Designing a nanobody against a DUF2625 protein

The target is a DUF2625 domain-containing protein from Enterobacterales, and the sequence used here may be just one domain of it.

Target sequence: MREMNQLVNTEDSAWPIIQNWLKDATNHTELLPVNKDLAETALYQLQVTTKSPMGALVYGSGGLLIDNGWLRIAGSGHPRLPRDPVSWTQRPEFAGVRALPIADDVAGGIFALNGGDLGEDTGCVG

The site includes a helical stretch bearing Ile17, Trp21 and Asp24, and a region running from Val48 through Pro53 and Met54 to Leu57. Strands contribute hydrophobic residues such as Ile73, Ile102, Phe111 and Leu113. The binder is a nanobody, numbered sequentially along its chain and not by an antibody scheme.

Starting design: QVQLQESGGGLVQPGGSLRLSCIASGRTSSIFSIGWFRQVPGKERTFVSGIGWLGGSTYYVNSVKGRFTISRDRAKNTVYLQMNSLKPEDTAVYYCAAQLWFDDGWYWGQGTQVTVSS

Folding the sequences together gives this model.
């Protein structure tokens, strides 16, 4: 398990890039406020750096709502979207499946990355 | 693990139009975004336009707003850049690039030349 100082990168973070894209996006987007303790927990459990888009979203936000909430991308958790990719993948519907859910929509679609997209199984929880 | 192949470049007169295509292959389910960059010889690549893979949010630099349109066809794993009202200063090699959800940095295509000249 990498420590937080190895995961957080302020100089090459994807976060400013994501923020600029959302600021000028042509559709409605909303970043949910981050809770610092949830962000640190979620990033540490996820074991990706903030140079990656998922690391930046998890560490920088409680989630991302697109098209007035029609599409919901997980962050570190917020009352309006109380989930993060790691805790979400631990739910029973993902038992025995090597997939990491990252988003869903109001029609019930779940968007997940398969086990091959996760690389090695370091830090995985059953 | 993602490969990108651009096409659609060419020579066009000022005021003309071109449509660039970027076909993604490999681990395309991992794509967060695809963007277009351009490079003039001797200068650094600069960002032009981008599109989010899941949500379809689009972004443009000010110099191309209203002239360029980015779009995607997820069924074909393809992103398009429709370039209208082309100017000589749009002349460059255009690169397609992808960000993956868990990877640092960008994956790059080989580039396609766009030349706007009388």
């Amino acid at each position: 398990m990498r420590e937080m100082n190895q995961l957080v990168n302020t100089e090459d973070s994807a976060w400013p890039i994501i923020q600029n894209w959302l600021k000028d996006a042509t559709n409605h987007t909303e970043l949910l406020p981050v809770n610092k303790d949830l962000a640190e927990t979620a990033l540490y459990q996820l074991q990706v750096t903030t140079k990656s888009p998922m690391g930046a979203l998890v560490y920088g936000s409680g989630g991302l709502l697109i098209d007035n909430g029609w599409l919901r991308i997980a962050g570190s958790g917020h009352p309006r979207l109380p989930r993060d990719p790691v805790s979400w993948t631990q739910r029973p519907e993902f038992a025995g499946v090597r997939a990491l859910p990252i988003a869903d929509d109001v029609a019930g679609g779940i968007f997940a990355l398969n086990g091959g997209d996760l690389g090695e199984d370091t830090g995985c929880v059953g | 693990q993602v490969q990108l192949q651009e096409s659609g470049g060419g020579l066009v007169q000022p005021g003309g139009s071109l449509r660039l295509s970027c076909i993604a292959s490999g681990r395309t389910s991992s794509i967060f975004s695809i963007g277009w960059f351009r490079q003039v010889p001797g200068k650094e690549r600069t960002f032009v336009s981008g599109i989010g893979w899941l949500g379809g949010s689009t972004y443009y630099v000010n110099s191309v707003k209203g002239r360029f349109t980015i779009s995607r066809d997820r069924a074909k794993n393809t992103v398009y850049l429709q370039m209208n009202s082309l100017k000589p200063e749009d002349t460059a090699v255009y690169y397609c690039a992808a960000q993956l959800w868990f990877d640092d940095g960008w994956y790059w295509g080989q580039g396609t030349q766009v030349t706007v000249s009388s």

All structures and binding outcomes here are computational predictions, and none has been measured. Each step mutates the working design, the best one so far, and is compared with it.

The first step combines S33D in CDR1 with W101F in CDR3. The binder's Ser33 rests against the target's Trp21. Its Trp101 lies among the target's Met54, Leu57, Ile73, Ile102 and Leu113, and forms a backbone hydrogen bond with Met54. The predicted effect is strongly negative, and the starting design stays. No reliable binding arrangement emerges, so there are no new contacts to read. A smaller ring in a hydrophobic patch or a charge beside Trp21 could each be responsible.

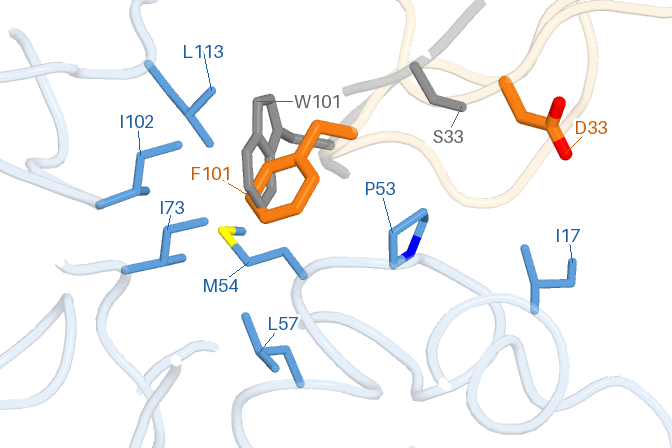
W101F and S33D are shown with target residues including Met54, Leu57 and Ile73, with old side chains in gray, new ones in orange and the target's residues in blue. Dashes in these pictures mark polar contacts in a single prediction; the text goes by what most predictions agree on, which may be fewer bonds.

Next come W101Y and F102N, both in CDR3. Trp101 has the contacts just described, and its neighbor Phe102 touches the target's Val48, Met54, Leu100 and Leu113. This variant is expected to be a weaker binder and is set aside. Tyr101 keeps the backbone bond but loses the target's Leu57, which the binder's Phe32 picks up, while Asn102 loses Val48 and Leu100. Smaller, more polar side chains probably cover this greasy surface less well.

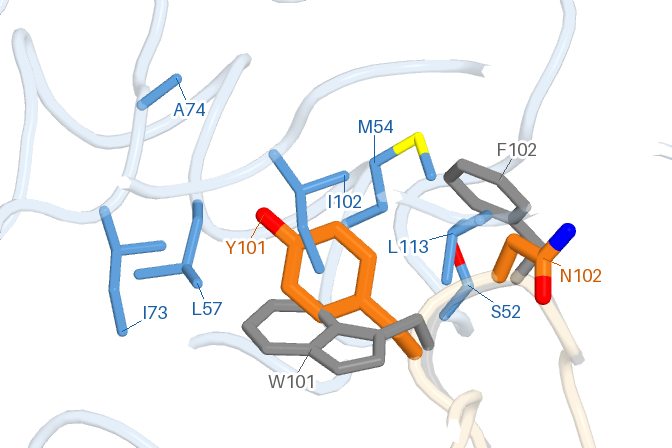
W101Y and F102N are shown with the target's Met54, Leu57, Ile73, Ile102 and Leu113.

The third step pairs Y59K in CDR2 with L100F in CDR3. The binder's Tyr59 lies against the target's Trp21 and Asp24, whereas its Leu100 only grazes Pro53. The pair is predicted to diminish binding greatly and is dropped. Lys59 keeps Trp21 but makes no salt bridge with Asp24, and Phe100 remains peripheral. Elsewhere, the binder's Asp104 loses its hydrogen bond to the target's Thr49, while Gly55 gains one to Asn27 and Trp101 reaches Pro53. These mixed changes do not readily explain so large a loss.

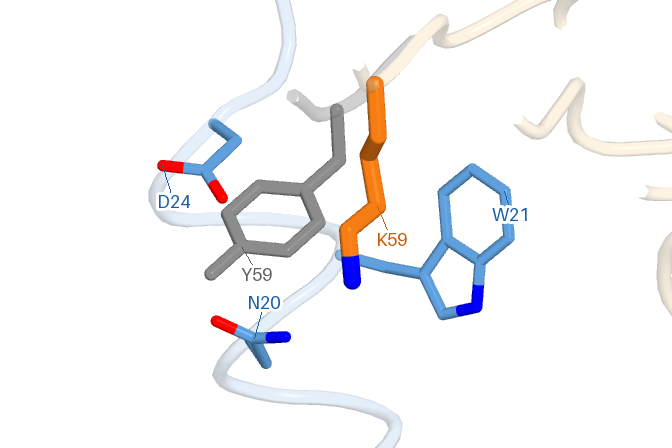
Y59K is shown with the target's Asn20, Trp21 and Asp24.

G55N and W101L follow. Gly55, in CDR2, sits at the fringe of the target's Asn27, Ile66, Asp67 and Leu71, and Trp101 spans its hydrophobic patch. The result is expected to be a much weaker binder, so neither mutation is kept. Asn55 settles against Ile66. Leu101 holds the backbone bond to Met54 but no longer reaches Leu57 or Ile73, suggesting that hydrophobic character is not enough here without the breadth of the indole ring.

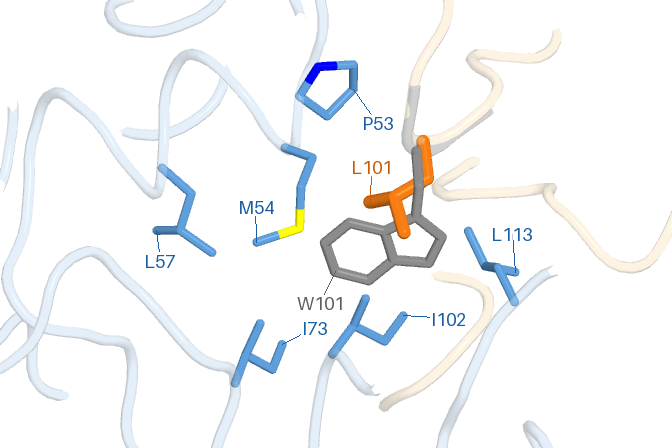
W101L is shown with the target's Met54, Leu57, Ile73, Ile102 and Leu113.

The fifth step tries W101L again, now with S57G. Ser57, in CDR2, hydrogen bonds to the target's Asn27, and Trp101 is placed as before. The combination is predicted to be harmful, and the working design stands. Gly57 makes a backbone hydrogen bond to Trp21 instead, while Leu101 loses Leu57, Ile73 and Leu113. Every replacement of Trp101 has come in a losing pair, which points to the tryptophan's importance, although none was tested alone.

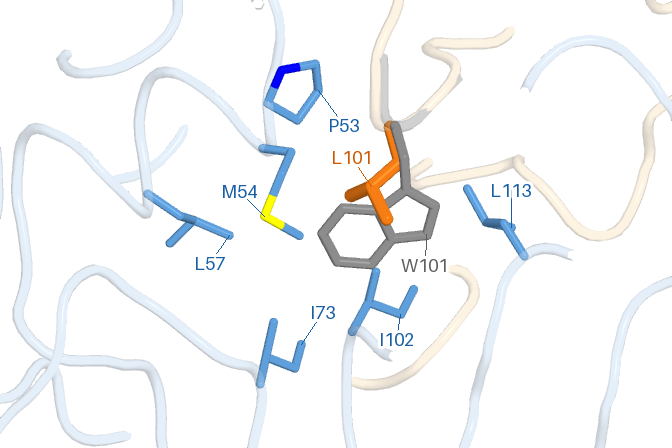
W101L is shown in this pairing with the target's Pro53, Met54, Ile102 and Leu113.

With F32A and Y59S, two aromatic side chains become small ones. Phe32, in CDR1, touches the target's Ile18 and Pro53, and Tyr59 touches Trp21 and Asp24. The predicted effect is about neutral, and the pair is not adopted. Ala32 retains Pro53, Ser59 retains Trp21, and the binder's Trp101 adds a contact with Pro53. Neither ring appears essential, a reminder that a residue can touch the target without contributing much.

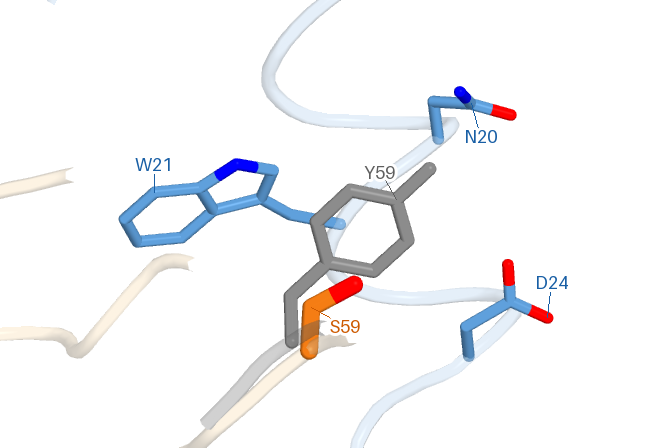
Y59S is shown with the target's Asn20, Trp21 and Asp24.

The seventh step joins S57N to L100F. Ser57 has its hydrogen bond to the target's Asn27, and the binder's Leu100 skims Pro53. The mutations are predicted to be harmless but offer no gain, so they are left behind. Asn57 gives up the bond, Phe100 stays marginal, and the binder's framework Lys65 gains a salt bridge with the target's Asp24. Since L100F is tolerated here, Y59K becomes the likelier cause of the loss in the third step.

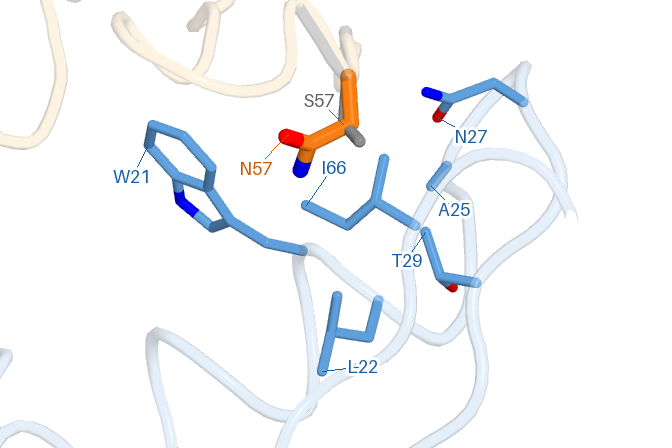
S57N is shown with the target's Trp21, Leu22, Ala25, Asn27 and Ile66.

Now consider L54K and D103V. Leu54, in CDR2, leans on the target's Phe111, while Asp103, in CDR3, is only loosely near Lys51, Ser52 and Pro53. A large negative effect is predicted, and the variant is discarded. Lys54 scarcely reaches Phe111, and Val103 is as peripheral as the aspartate, though the binder's Gly55 gains a backbone hydrogen bond to Asn27. Placing a charge against a hydrophobic strand is the most plausible cost, but removing the acid near Lys51 may also matter.

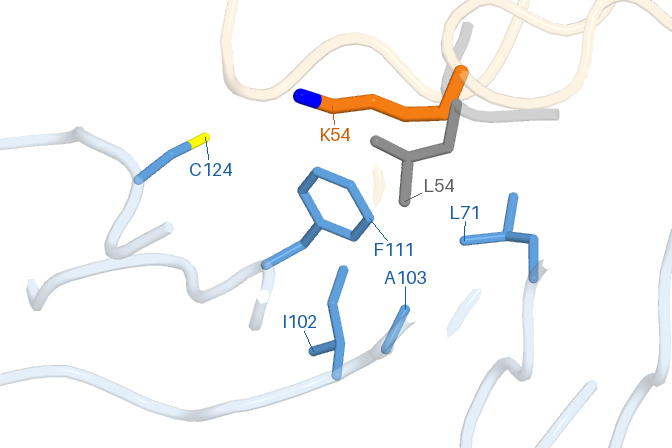
L54K is shown with the target's Leu71, Ile102, Ala103 and Phe111.

The ninth step makes T58S and G105N. Thr58, in CDR2, hydrogen bonds to the target's Thr26, including a backbone-to-backbone bond, and Gly105, in CDR3, brushes Lys51. Predicted binding is essentially unchanged, as is the working design. Ser58 loses the bonds to Thr26, and Asn105 finds no lasting partner. Such bonds may be worth little at an exposed edge, where water can replace them.

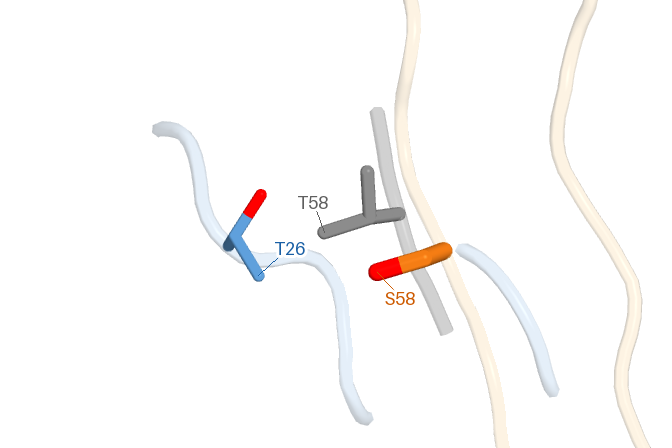
T58S is shown with the target's Thr26.

G52L and L100A come next. Gly52, in CDR2, has no consistent contact with the target, and the binder's Leu100 makes only glancing contact with Pro53. This pair is predicted to boost binding and becomes the working design. Leu52 now rests on the target's Trp21, while Ala100 stays at the margin. The binder's Thr58 adds a backbone hydrogen bond to Thr26, and Tyr59 reaches Ala25. Filling space beside the tryptophan with a nonpolar side chain is a likely source of the gain, though trimming position 100 may contribute.

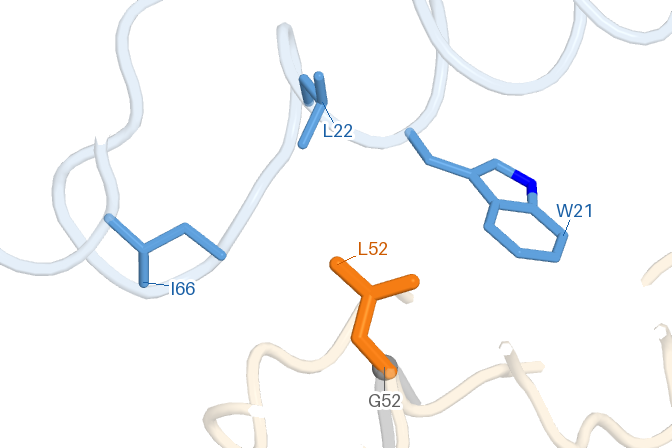
G52L is shown with the target's Trp21, Leu22 and Ile66.

On this new background, the eleventh step tests L52V and Y59F. Leu52 touches the target's Trp21, and Tyr59 now touches Trp21, Leu22 and Ala25. The variant is expected to bind about equally well and is not carried forward. Val52 still meets Trp21, Phe59 keeps Trp21 and Ala25, and the binder's Thr58 loses its added bond. A smaller aliphatic residue apparently serves at 52, and the tyrosine hydroxyl seems dispensable.

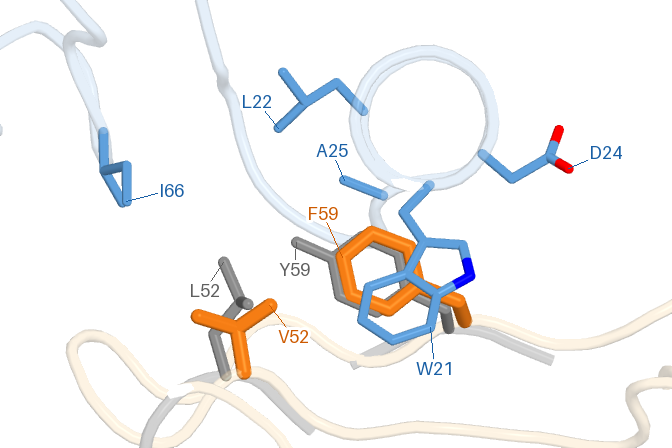
Y59F and L52V are shown with the target's Trp21, Leu22, Asp24 and Ala25.

The following step combines T58Q and D103T. Thr58 is hydrogen bonded to the target's Thr26, and Asp103 hovers near Lys51, Ser52 and Pro53. Little change in binding is predicted, so the working design remains. Gln58 still bonds to Thr26 and also lies against it, Thr103 stays loosely placed, and the binder's Tyr59 trades Ala25 for Asp24. That Asp103 can be replaced here strengthens the suspicion against L54K in the eighth step.

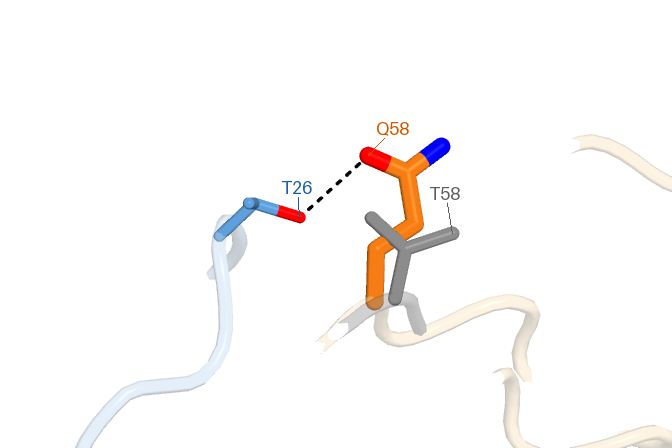
T58Q is shown with the target's Thr26.

The thirteenth step brings Y59R and F102L. Tyr59 lies against the target's Trp21, Leu22 and Ala25, and Phe102 now touches Leu46, Val48, Met54, Leu100, Leu113 and Leu118. The predicted effect is positive, and both mutations enter the working design. Arg59 lies along Asn20 and Trp21 and forms a salt bridge with Asp24, which lysine did not achieve. Leu102 keeps Val48, Met54, Leu100 and Leu113, preserving nonpolar coverage that asparagine lost.

The nanobody also shifts on the target. Its Phe32 moves from Ile18 to Trp21, Gln99 gains Ile17, and Trp101 gains Pro53, while Phe47 leaves Trp21 and Thr58 loses its backbone pairing with Thr26. The salt bridge is an appealing explanation, but either mutation or the new seating could supply the gain.

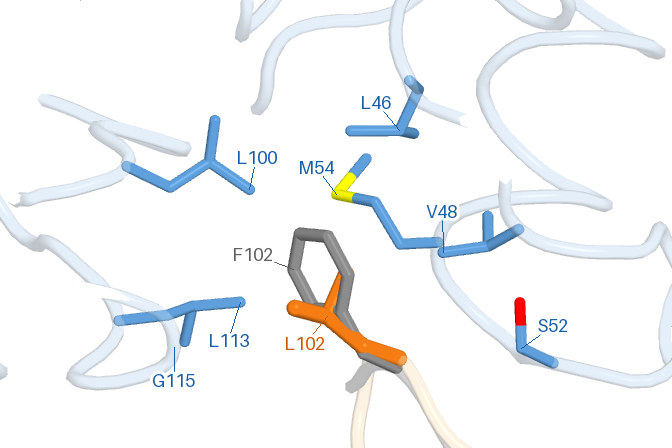
F102L is shown with the target's Leu46, Val48, Met54, Leu100 and Leu113.

W53Q and G55N then alter CDR2, where neither Trp53 nor Gly55 has a steady hold on the target. The variant is expected to be a stronger binder and takes over as the working design. Gln53 makes no lasting contact either, Asn55 only brushes the target's Asn27, Ile66 and Leu71, and the binder's Trp106 gains Ile17. These contacts do little to explain the improvement. G55N also appeared in the fourth step, so that loss may owe more to W101L, although the background differs.

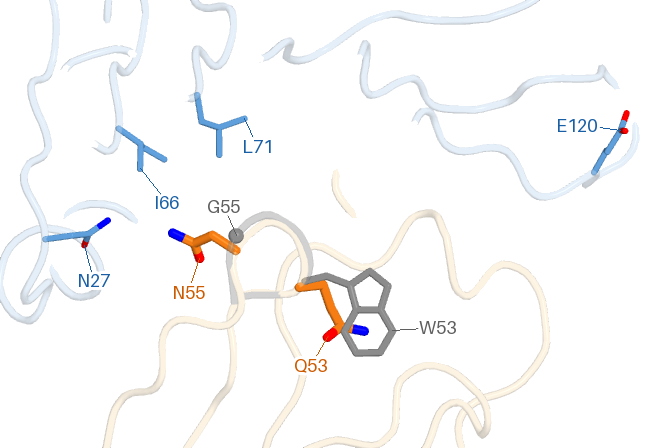
G55N and W53Q are shown with the target's Asn27, Ile66, Leu71 and Glu120.

The fifteenth step applies S33M and R59N. Ser33 now only grazes the target's Trp21, while Arg59 touches Asn20 and Trp21 and pairs with Asp24. The mutations are predicted to diminish binding and are not kept. Met33 contacts Trp21, and Asn59 stays against Trp21 and Asp24 without a salt bridge. The binder's Phe32 loses Trp21, and its Gln99 loses Ile17. The missing charge pair may be the cost, or the bulkier methionine may displace its neighbors.

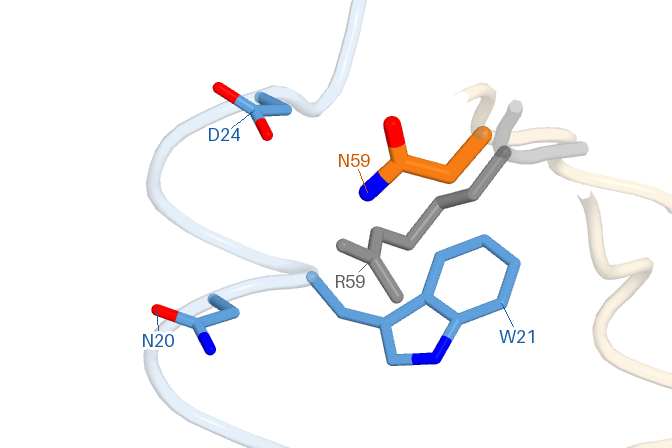
R59N is shown with the target's Asn20, Trp21 and Asp24.

The best design is therefore the one from the fourteenth step, carrying G52L, W53Q, G55N, Y59R, L100A and F102L. It is expected to be a much stronger binder than the starting design, and its interface is modelled with confidence.

Final design: QVQLQESGGGLVQPGGSLRLSCIASGRTSSIFSIGWFRQVPGKERTFVSGILQLNGSTRYVNSVKGRFTISRDRAKNTVYLQMNSLKPEDTAVYYCAAQAWLDDGWYWGQGTQVTVSS

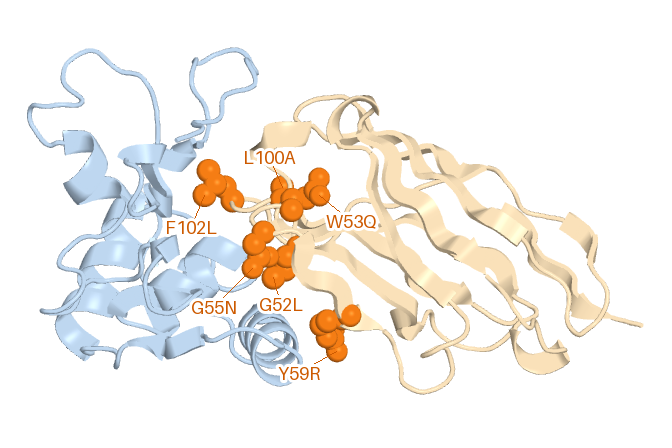
The whole final complex is shown with the target in pale blue, the binder in pale orange and side chains that differ from the start as orange spheres.

For this target, the predictions favor a hydrophobic anchor in CDR3. They favor tryptophan at binder position 101, covering the target's Pro53, Met54, Ile73, Ile102 and Leu113 and bonding to the Met54 backbone, with a nonpolar residue such as leucine at 102. In CDR2 they favor leucine at 54 against Phe111, leucine or valine at 52 against Trp21, and arginine at 59 paired with Asp24. The binder's Phe32, Gln99, Asp104 and Trp106 complete the interface, while positions 57, 58, 100, 103 and 105 appear more forgiving. With the caution that every mutation came in a pair, the predictions argue against shrinking Trp101, putting a polar residue at 102 or a charge at 54, replacing Ser33 with aspartate or methionine, and assuming that lysine can stand in for arginine at 59.